The target was a bacterial DM2 domain-containing protein.

Target sequence: MAETKKKTDGLNRPVQPSPELGAVVGTKPLTRAEVVSAMWAYIKKNSLQDPANKRDILADAKLAKVFGKDKVTMFEMNKLISPHLKPVG

Starting minibinder sequence: SSEEEMMRELFKVVRKEAEAMPDVSFKELLGINKKIIESMSPSNQPAIIEEIRRIWEEAQRKAAQ

Modelled complex:
Amino acid sequence: MAETKKKTDGLNRPVQPSPELGAVVGTKPLTRAEVVSAMWAYIKKNSLQDPANKRDILADAKLAKVFGKDKVTMFEMNKLISPHLKPVG
Amino acid sequence: SSEEEMMRELFKVVRKEAEAMPDVSFKELLGINKKIIESMSPSNQPAIIEEIRRIWEEAQRKAAQ
Repeated sequence: MAETKKKTDGLNRPVQPSPELGAVVGTKPLTRAEVVSAMWAYIKKNSLQDPANKRDILADAKLAKVFGKDKVTMFEMNKLISPHLKPVG
Repeated sequence: SSEEEMMRELFKVVRKEAEAMPDVSFKELLGINKKIIESMSPSNQPAIIEEIRRIWEEAQRKAAQ
């Protein structure tokens, strides 16, 4: 409906995951923060953090299709998912 | 290596994120980086969040120019 006229906090625009990312986070549009949260839920459920360094993620077959490689840092993960997110519209 | 270096890397990443997404909210920017922030020492987390706010505000001003 009508927003208050201001852009007080910016926007939380939903994005559409690619098919590859959708296998991990679902195919419905989400905000970027929700995508990252869902990825972490998947990572923890499947025990994909490197036990020697919790900041590294060891990609399984699904995540490897998203990342393009088998091991990524938390910083790299957030960067590598960007091409898998398209604005809704 | 040191947590200070990790903080510097986080701030570089956050700056790029905020510039690439000029209409992102501060809350969403924090949410995108939440797990990285939580991996830092609890005593540093308030300062990290405050610096992310400064970065976000600067990116907002830059986008308005």

All structures and binding effects described here were predicted computationally, and none was measured.

## Round 1: F26E/E28R

In binder helix 2, F26 grazed target D9, while E28 contacted target N12 and A33 and hydrogen-bonded to the backbone of R32 and A33. F26E/E28R was strongly disfavored by the calculation, leaving the starting design as the incumbent. No reliable pose emerged. Repulsion between the new arginine and target R32 may have contributed, but the two mutations were not separated.

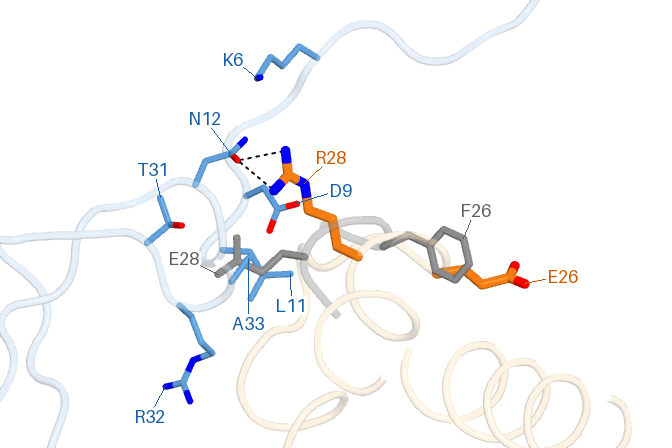
F26E/E28R near target D9, N12, R32 and A33, with old side chains gray, new ones orange and target residues blue. Each close-up shows one of several predicted models, with close polar atoms joined by dashes; a bond that most other predictions lack is treated as absent in the text.

## Round 2: K35H

K35H replaced a helix 2 lysine that rested on target W40, close to the positive charge of target K44. The mutation was predicted to be beneficial and was carried forward. Histidine packed against both residues, probably helped by a largely neutral ring that eased the repulsion. Elsewhere, binder E17 gained a hydrogen bond to target N78, and binder L10 lost its packing against target F75.

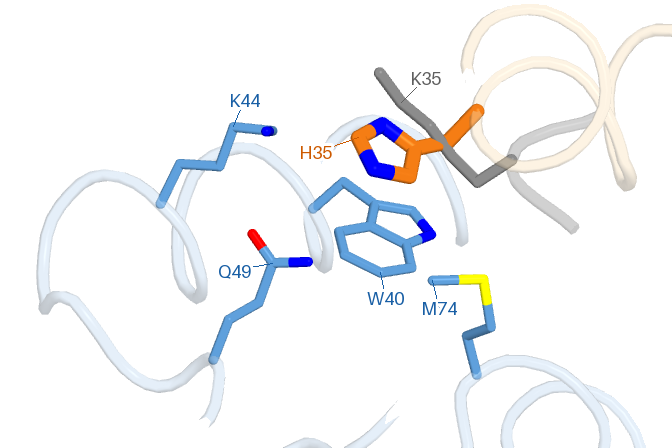
K35H beside target W40 and K44.

## Round 3: I32V

I32V shortened a helix 2 residue that lay against target R32 and A33 and hydrogen-bonded through its backbone to target N78. By the model, the variant was far less likely to bind, and it was dropped. Valine kept the hydrogen bond and packed against target R32 and N78, but lost A33 as the pose shifted. Isoleucine's extra carbon apparently helped seat the helix.

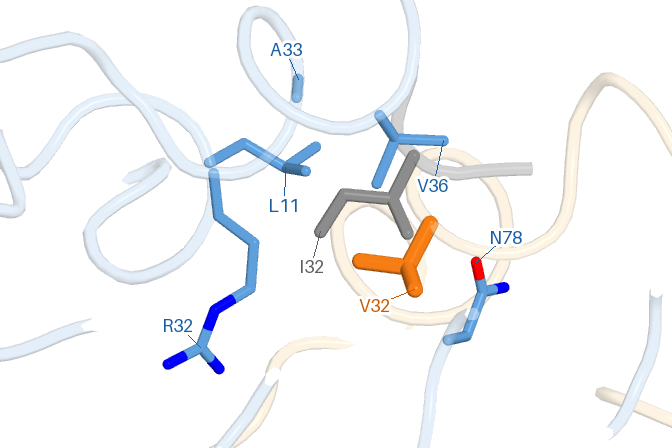
I32V among target R32, A33, V36 and N78.

## Round 4: E9Q/E28P

E9Q/E28P removed two binder charges: E9 in helix 1 had contacted target F75, and E28 had contacted target N12. The pair was predicted to be neutral, so the incumbent stood. Q9 retained its contact and P28 met target L11. The binder loop gained contacts with target D9, G10 and L11, while binder I32 lost target R32. Neither charge appeared essential.

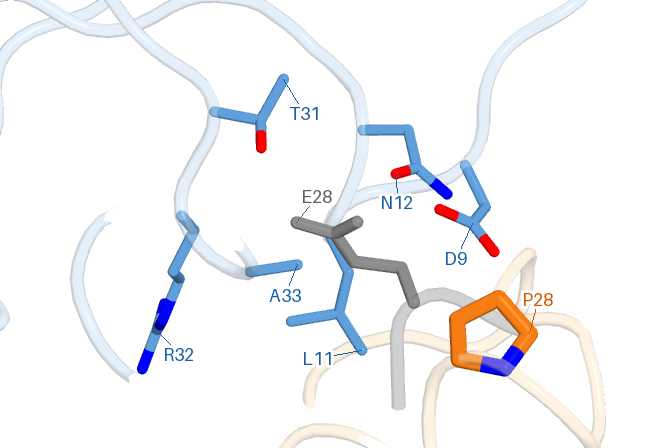
E28P near target L11, N12 and R32.

## Round 5: M6V

M6V put a shorter, branched side chain in helix 1, where methionine touched target F75. The calculation showed no clear preference, and M6 stayed. Valine contacted target R55 and F75, suggesting that a smaller hydrophobic residue could serve here. Binder L10 regained target F75 and binder S39 hydrogen-bonded to target R55, but binder E17 lost its bond to target N78.

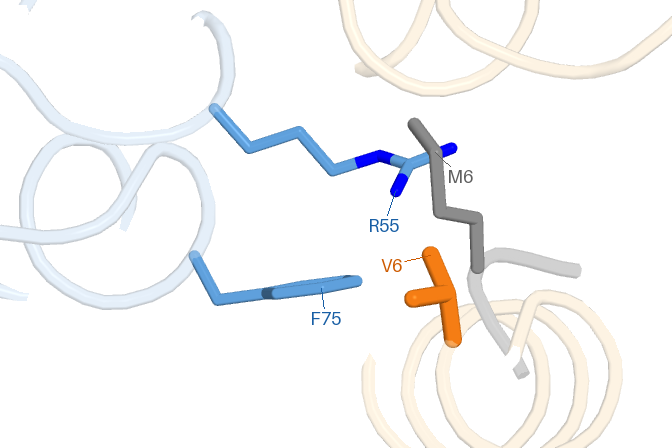
M6V beside target R55 and F75.

## Round 6: I32V/N33Q

I32V/N33Q altered neighbors in helix 2: I32, which engaged target R32, A33 and N78, and N33, which only brushed N78. The combination was predicted to be highly deleterious and was discarded. The binder could not be placed reliably. Because I32V alone had been costly, the valine may have been sufficient, and the effect of N33Q remained unknown.

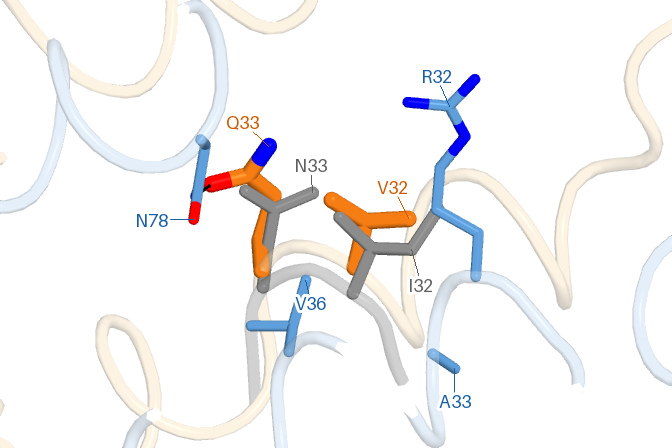
I32V/N33Q near target R32, A33 and N78.

## Round 7: V13K

V13K introduced a charge into helix 1 where valine sat against target F75. The calculation disfavored it, and V13 was retained. Lysine reached target F75 and N78, and binder E28 gained target L11. The cost of moving a charged group out of water and toward a hydrophobic patch may have outweighed these added contacts.

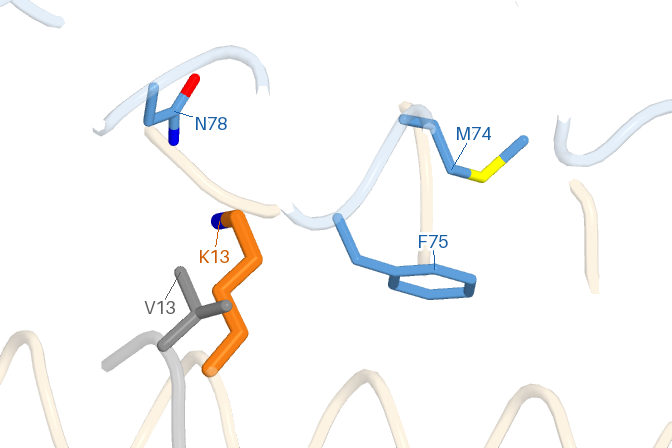
V13K beside target M74, F75 and N78.

## Round 8: E28F

E28F exchanged the binder glutamate touching target N12 for an aromatic residue. Its predicted effect was neutral, and it was not adopted. In a shifted pose, phenylalanine lay against target G10 and L11, binder L10 recovered target F75, and binder I32 lost target R32. The gains and losses plausibly offset each other.

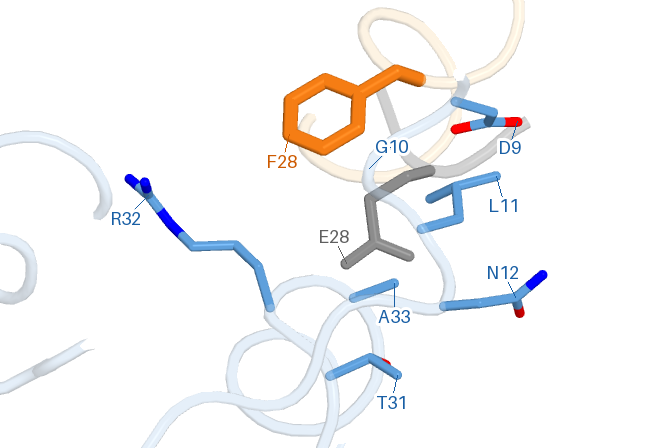
E28F near target G10, L11 and N12.

## Round 9: W56N

W56N removed a large helix 3 side chain that made only marginal contact with target D9. The model rated the variant less likely to bind, so tryptophan stayed. Asparagine had no persistent target contact, and binder E28 lost target N12. These small changes explained little, although tryptophan may have supported the binder's own fold.

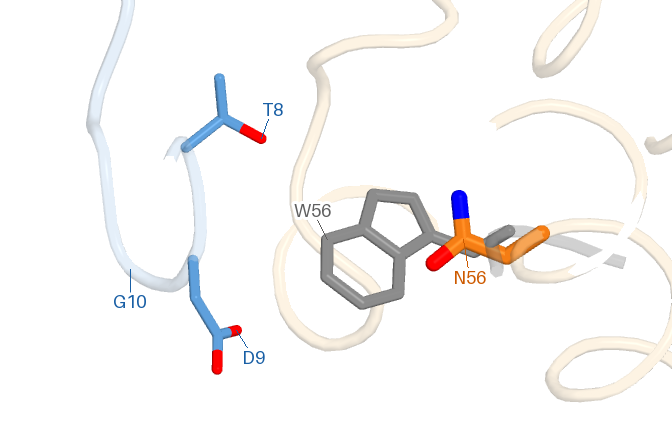
W56N near target T8, D9 and G10.

## Round 10: V24I

V24I enlarged a binder loop residue that grazed target L11. Favored by the calculation, it joined K35H in the incumbent. Isoleucine made no lasting contact with the target, but binder I32 gained packing against target V36. The benefit was therefore probably indirect, perhaps arising from how the loop positioned helix 2.

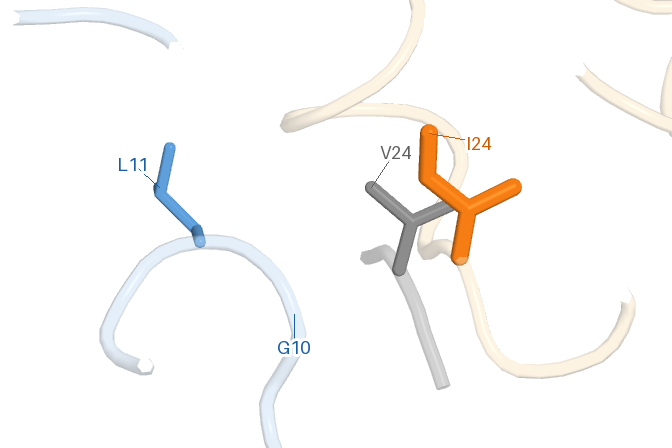
V24I near target G10 and L11.

## Round 11: D23Q/E28R

D23Q/E28R changed binder loop residue D23, which by then had no stable target contact, and E28, which rested on target L11. The pair was strongly disfavored by the calculation and was set aside. No dependable pose was found. Both variants containing E28R had behaved this way, whereas proline and phenylalanine were tolerated. This suggested a penalty for positive charge near target R32, although E28R was never tested alone.

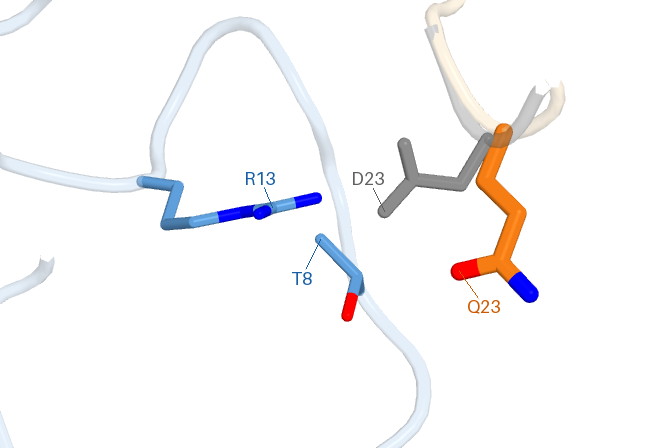
D23Q near target T8 and R13, with the variant superimposed on the earlier design's pose.

## Round 12: L10V

L10V shortened a helix 1 residue in light contact with target F75. It was predicted to be deleterious, and leucine was kept. Valine still skimmed F75, while target R32 gained packing from binder M21 and a salt bridge from binder E28. The contacts did not explain the decline; poorer internal packing or valine's lower helix propensity might have caused it.

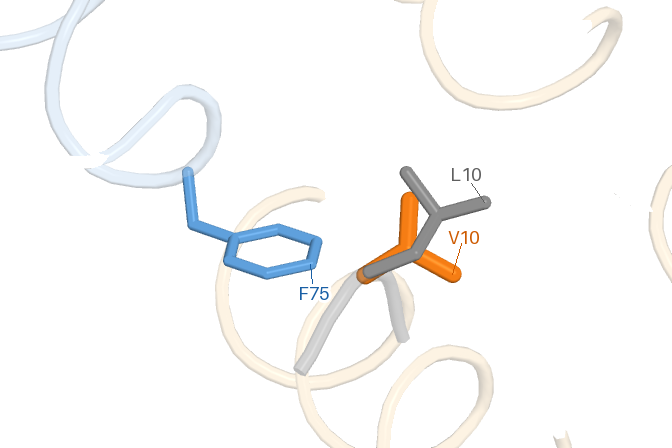
L10V beside target F75.

## Round 13: E5D

E5D trimmed an acidic helix 1 side chain that scarcely reached target R55. By the model, binding was about as likely as before, and the incumbent was unchanged. Aspartate kept both the charge and the marginal contact, consistent with a peripheral role.

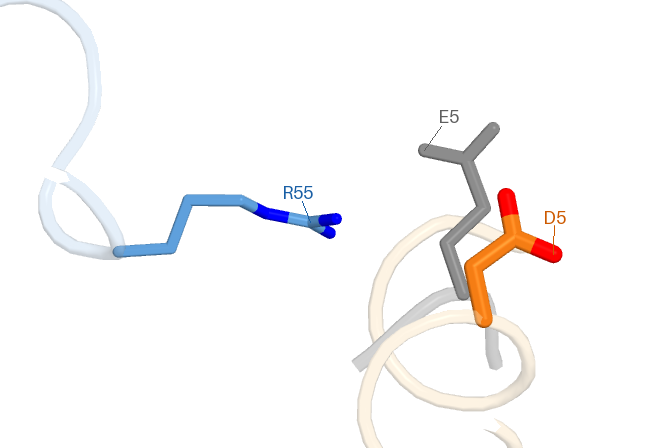
E5D near target R55.

## Round 14: E9I/H35L

E9I/H35L placed aliphatic side chains where binder E9 met target F75 and binder H35 met target W40. The prediction was strongly deleterious, and neither mutation was kept. The complex had no trustworthy pose. Losing the histidine ring beside W40 was one possible cause and losing polarity at position 9 another, but their effects could not be distinguished.

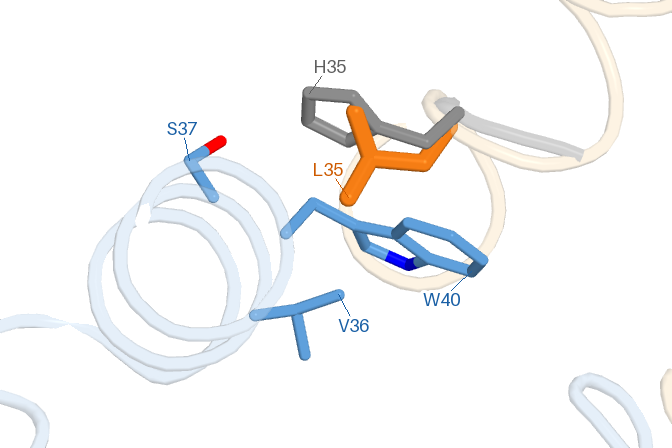
H35L near target V36, S37 and W40, with the variant superimposed on the earlier design's pose.

## Round 15: M6R

M6R substituted a positive charge for the helix 1 methionine lying against target F75. The variant was much less likely to bind, by the model, and was rejected. It adopted a different pose, with arginine against target N12. The charge was probably a poor match for target F75 and the nearby basic residues K54 and R55.

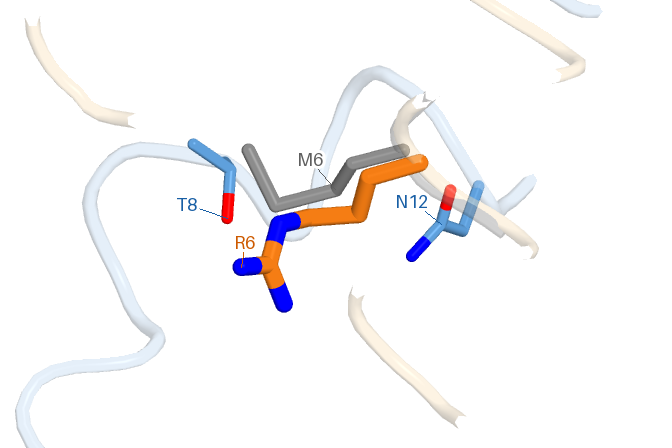
M6R near target T8 and N12, with the old binder superimposed on the new pose.

## Round 16: G31A/S39E

G31A/S39E changed two helix 2 residues: G31 brushed target A33, and S39 had no consistent target contact. The calculation favored the pair, and both mutations entered the incumbent. Alanine still only brushed A33, whereas glutamate formed a salt bridge with target K44, hydrogen-bonded through its backbone to target K54 and packed against target M74. Charge pairing offered a likely explanation, but alanine may also have stabilized the helix, and neither mutation was tested alone.

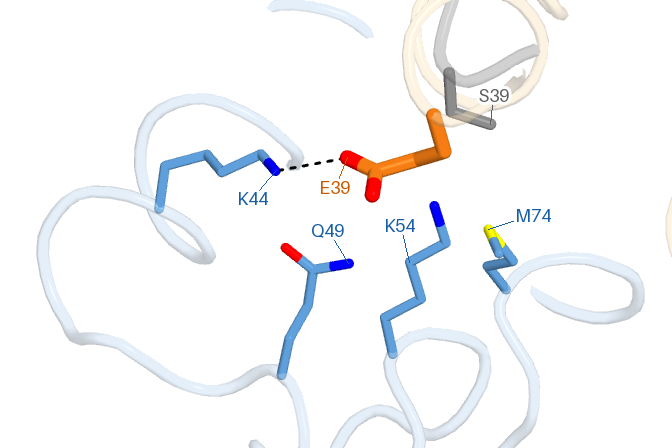
S39E among target K44, Q49, K54 and M74.

## Round 17: M6Q

M6Q replaced the binder methionine, now touching target K54 and F75, with a polar residue of similar length. It was predicted to be highly deleterious, and the incumbent remained. Glutamine kept only the F75 contact, binder E28 lost target L11, and binder E39 lost its hydrogen bond to target K54. Together with the valine and arginine results, this suggested that hydrophobicity mattered more than length at position 6.

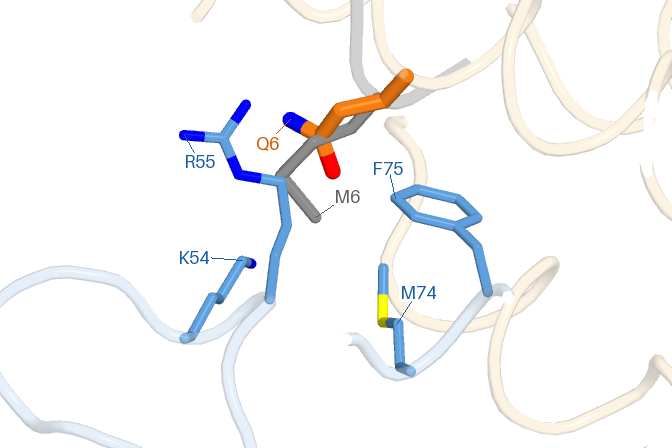
M6Q beside target K54, R55, M74 and F75.

## The resulting design and the target's preferences

The best design carried V24I/G31A/K35H/S39E and was far more likely to bind, by the model, than the starting design. Its interface was predicted with confidence.

Final sequence: SSEEEMMRELFKVVRKEAEAMPDISFKELLAINKHIIEEMSPSNQPAIIEEIRRIWEEAQRKAAQ

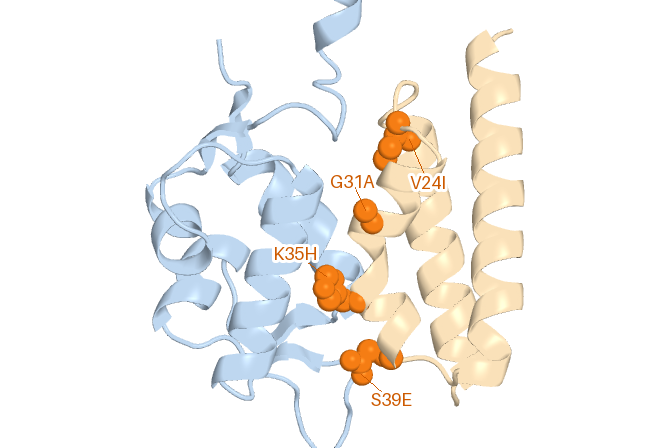
The final complex, with the target pale blue, the binder pale orange and the side chains of V24I/G31A/K35H/S39E as orange spheres.

The predictions favored a binder that covered target M74 and F75 with mostly hydrophobic side chains. Binder M6, E9, V13 and I36 surrounded F75, and I36 also met M74. Position 6 accepted methionine or valine, position 13 favored valine over lysine, and position 9 tolerated glutamine. Binder I32 suited the surface at target R32, A33 and V36, while its backbone and binder E17 hydrogen-bonded to target N78. Near target W40 and K44, the model preferred histidine to lysine at binder position 35, and glutamate at 39 when accompanied by alanine at 31.

The predictions argued against polar or charged residues at binder position 6, shortening I32, and positive charge at 13, 35 and possibly the otherwise tolerant 28. They also disfavored making positions 9 and 35 aliphatic together. Binder L10, I24 and W56 were preferred despite little direct contact, suggesting that the residues supporting the interface mattered as well.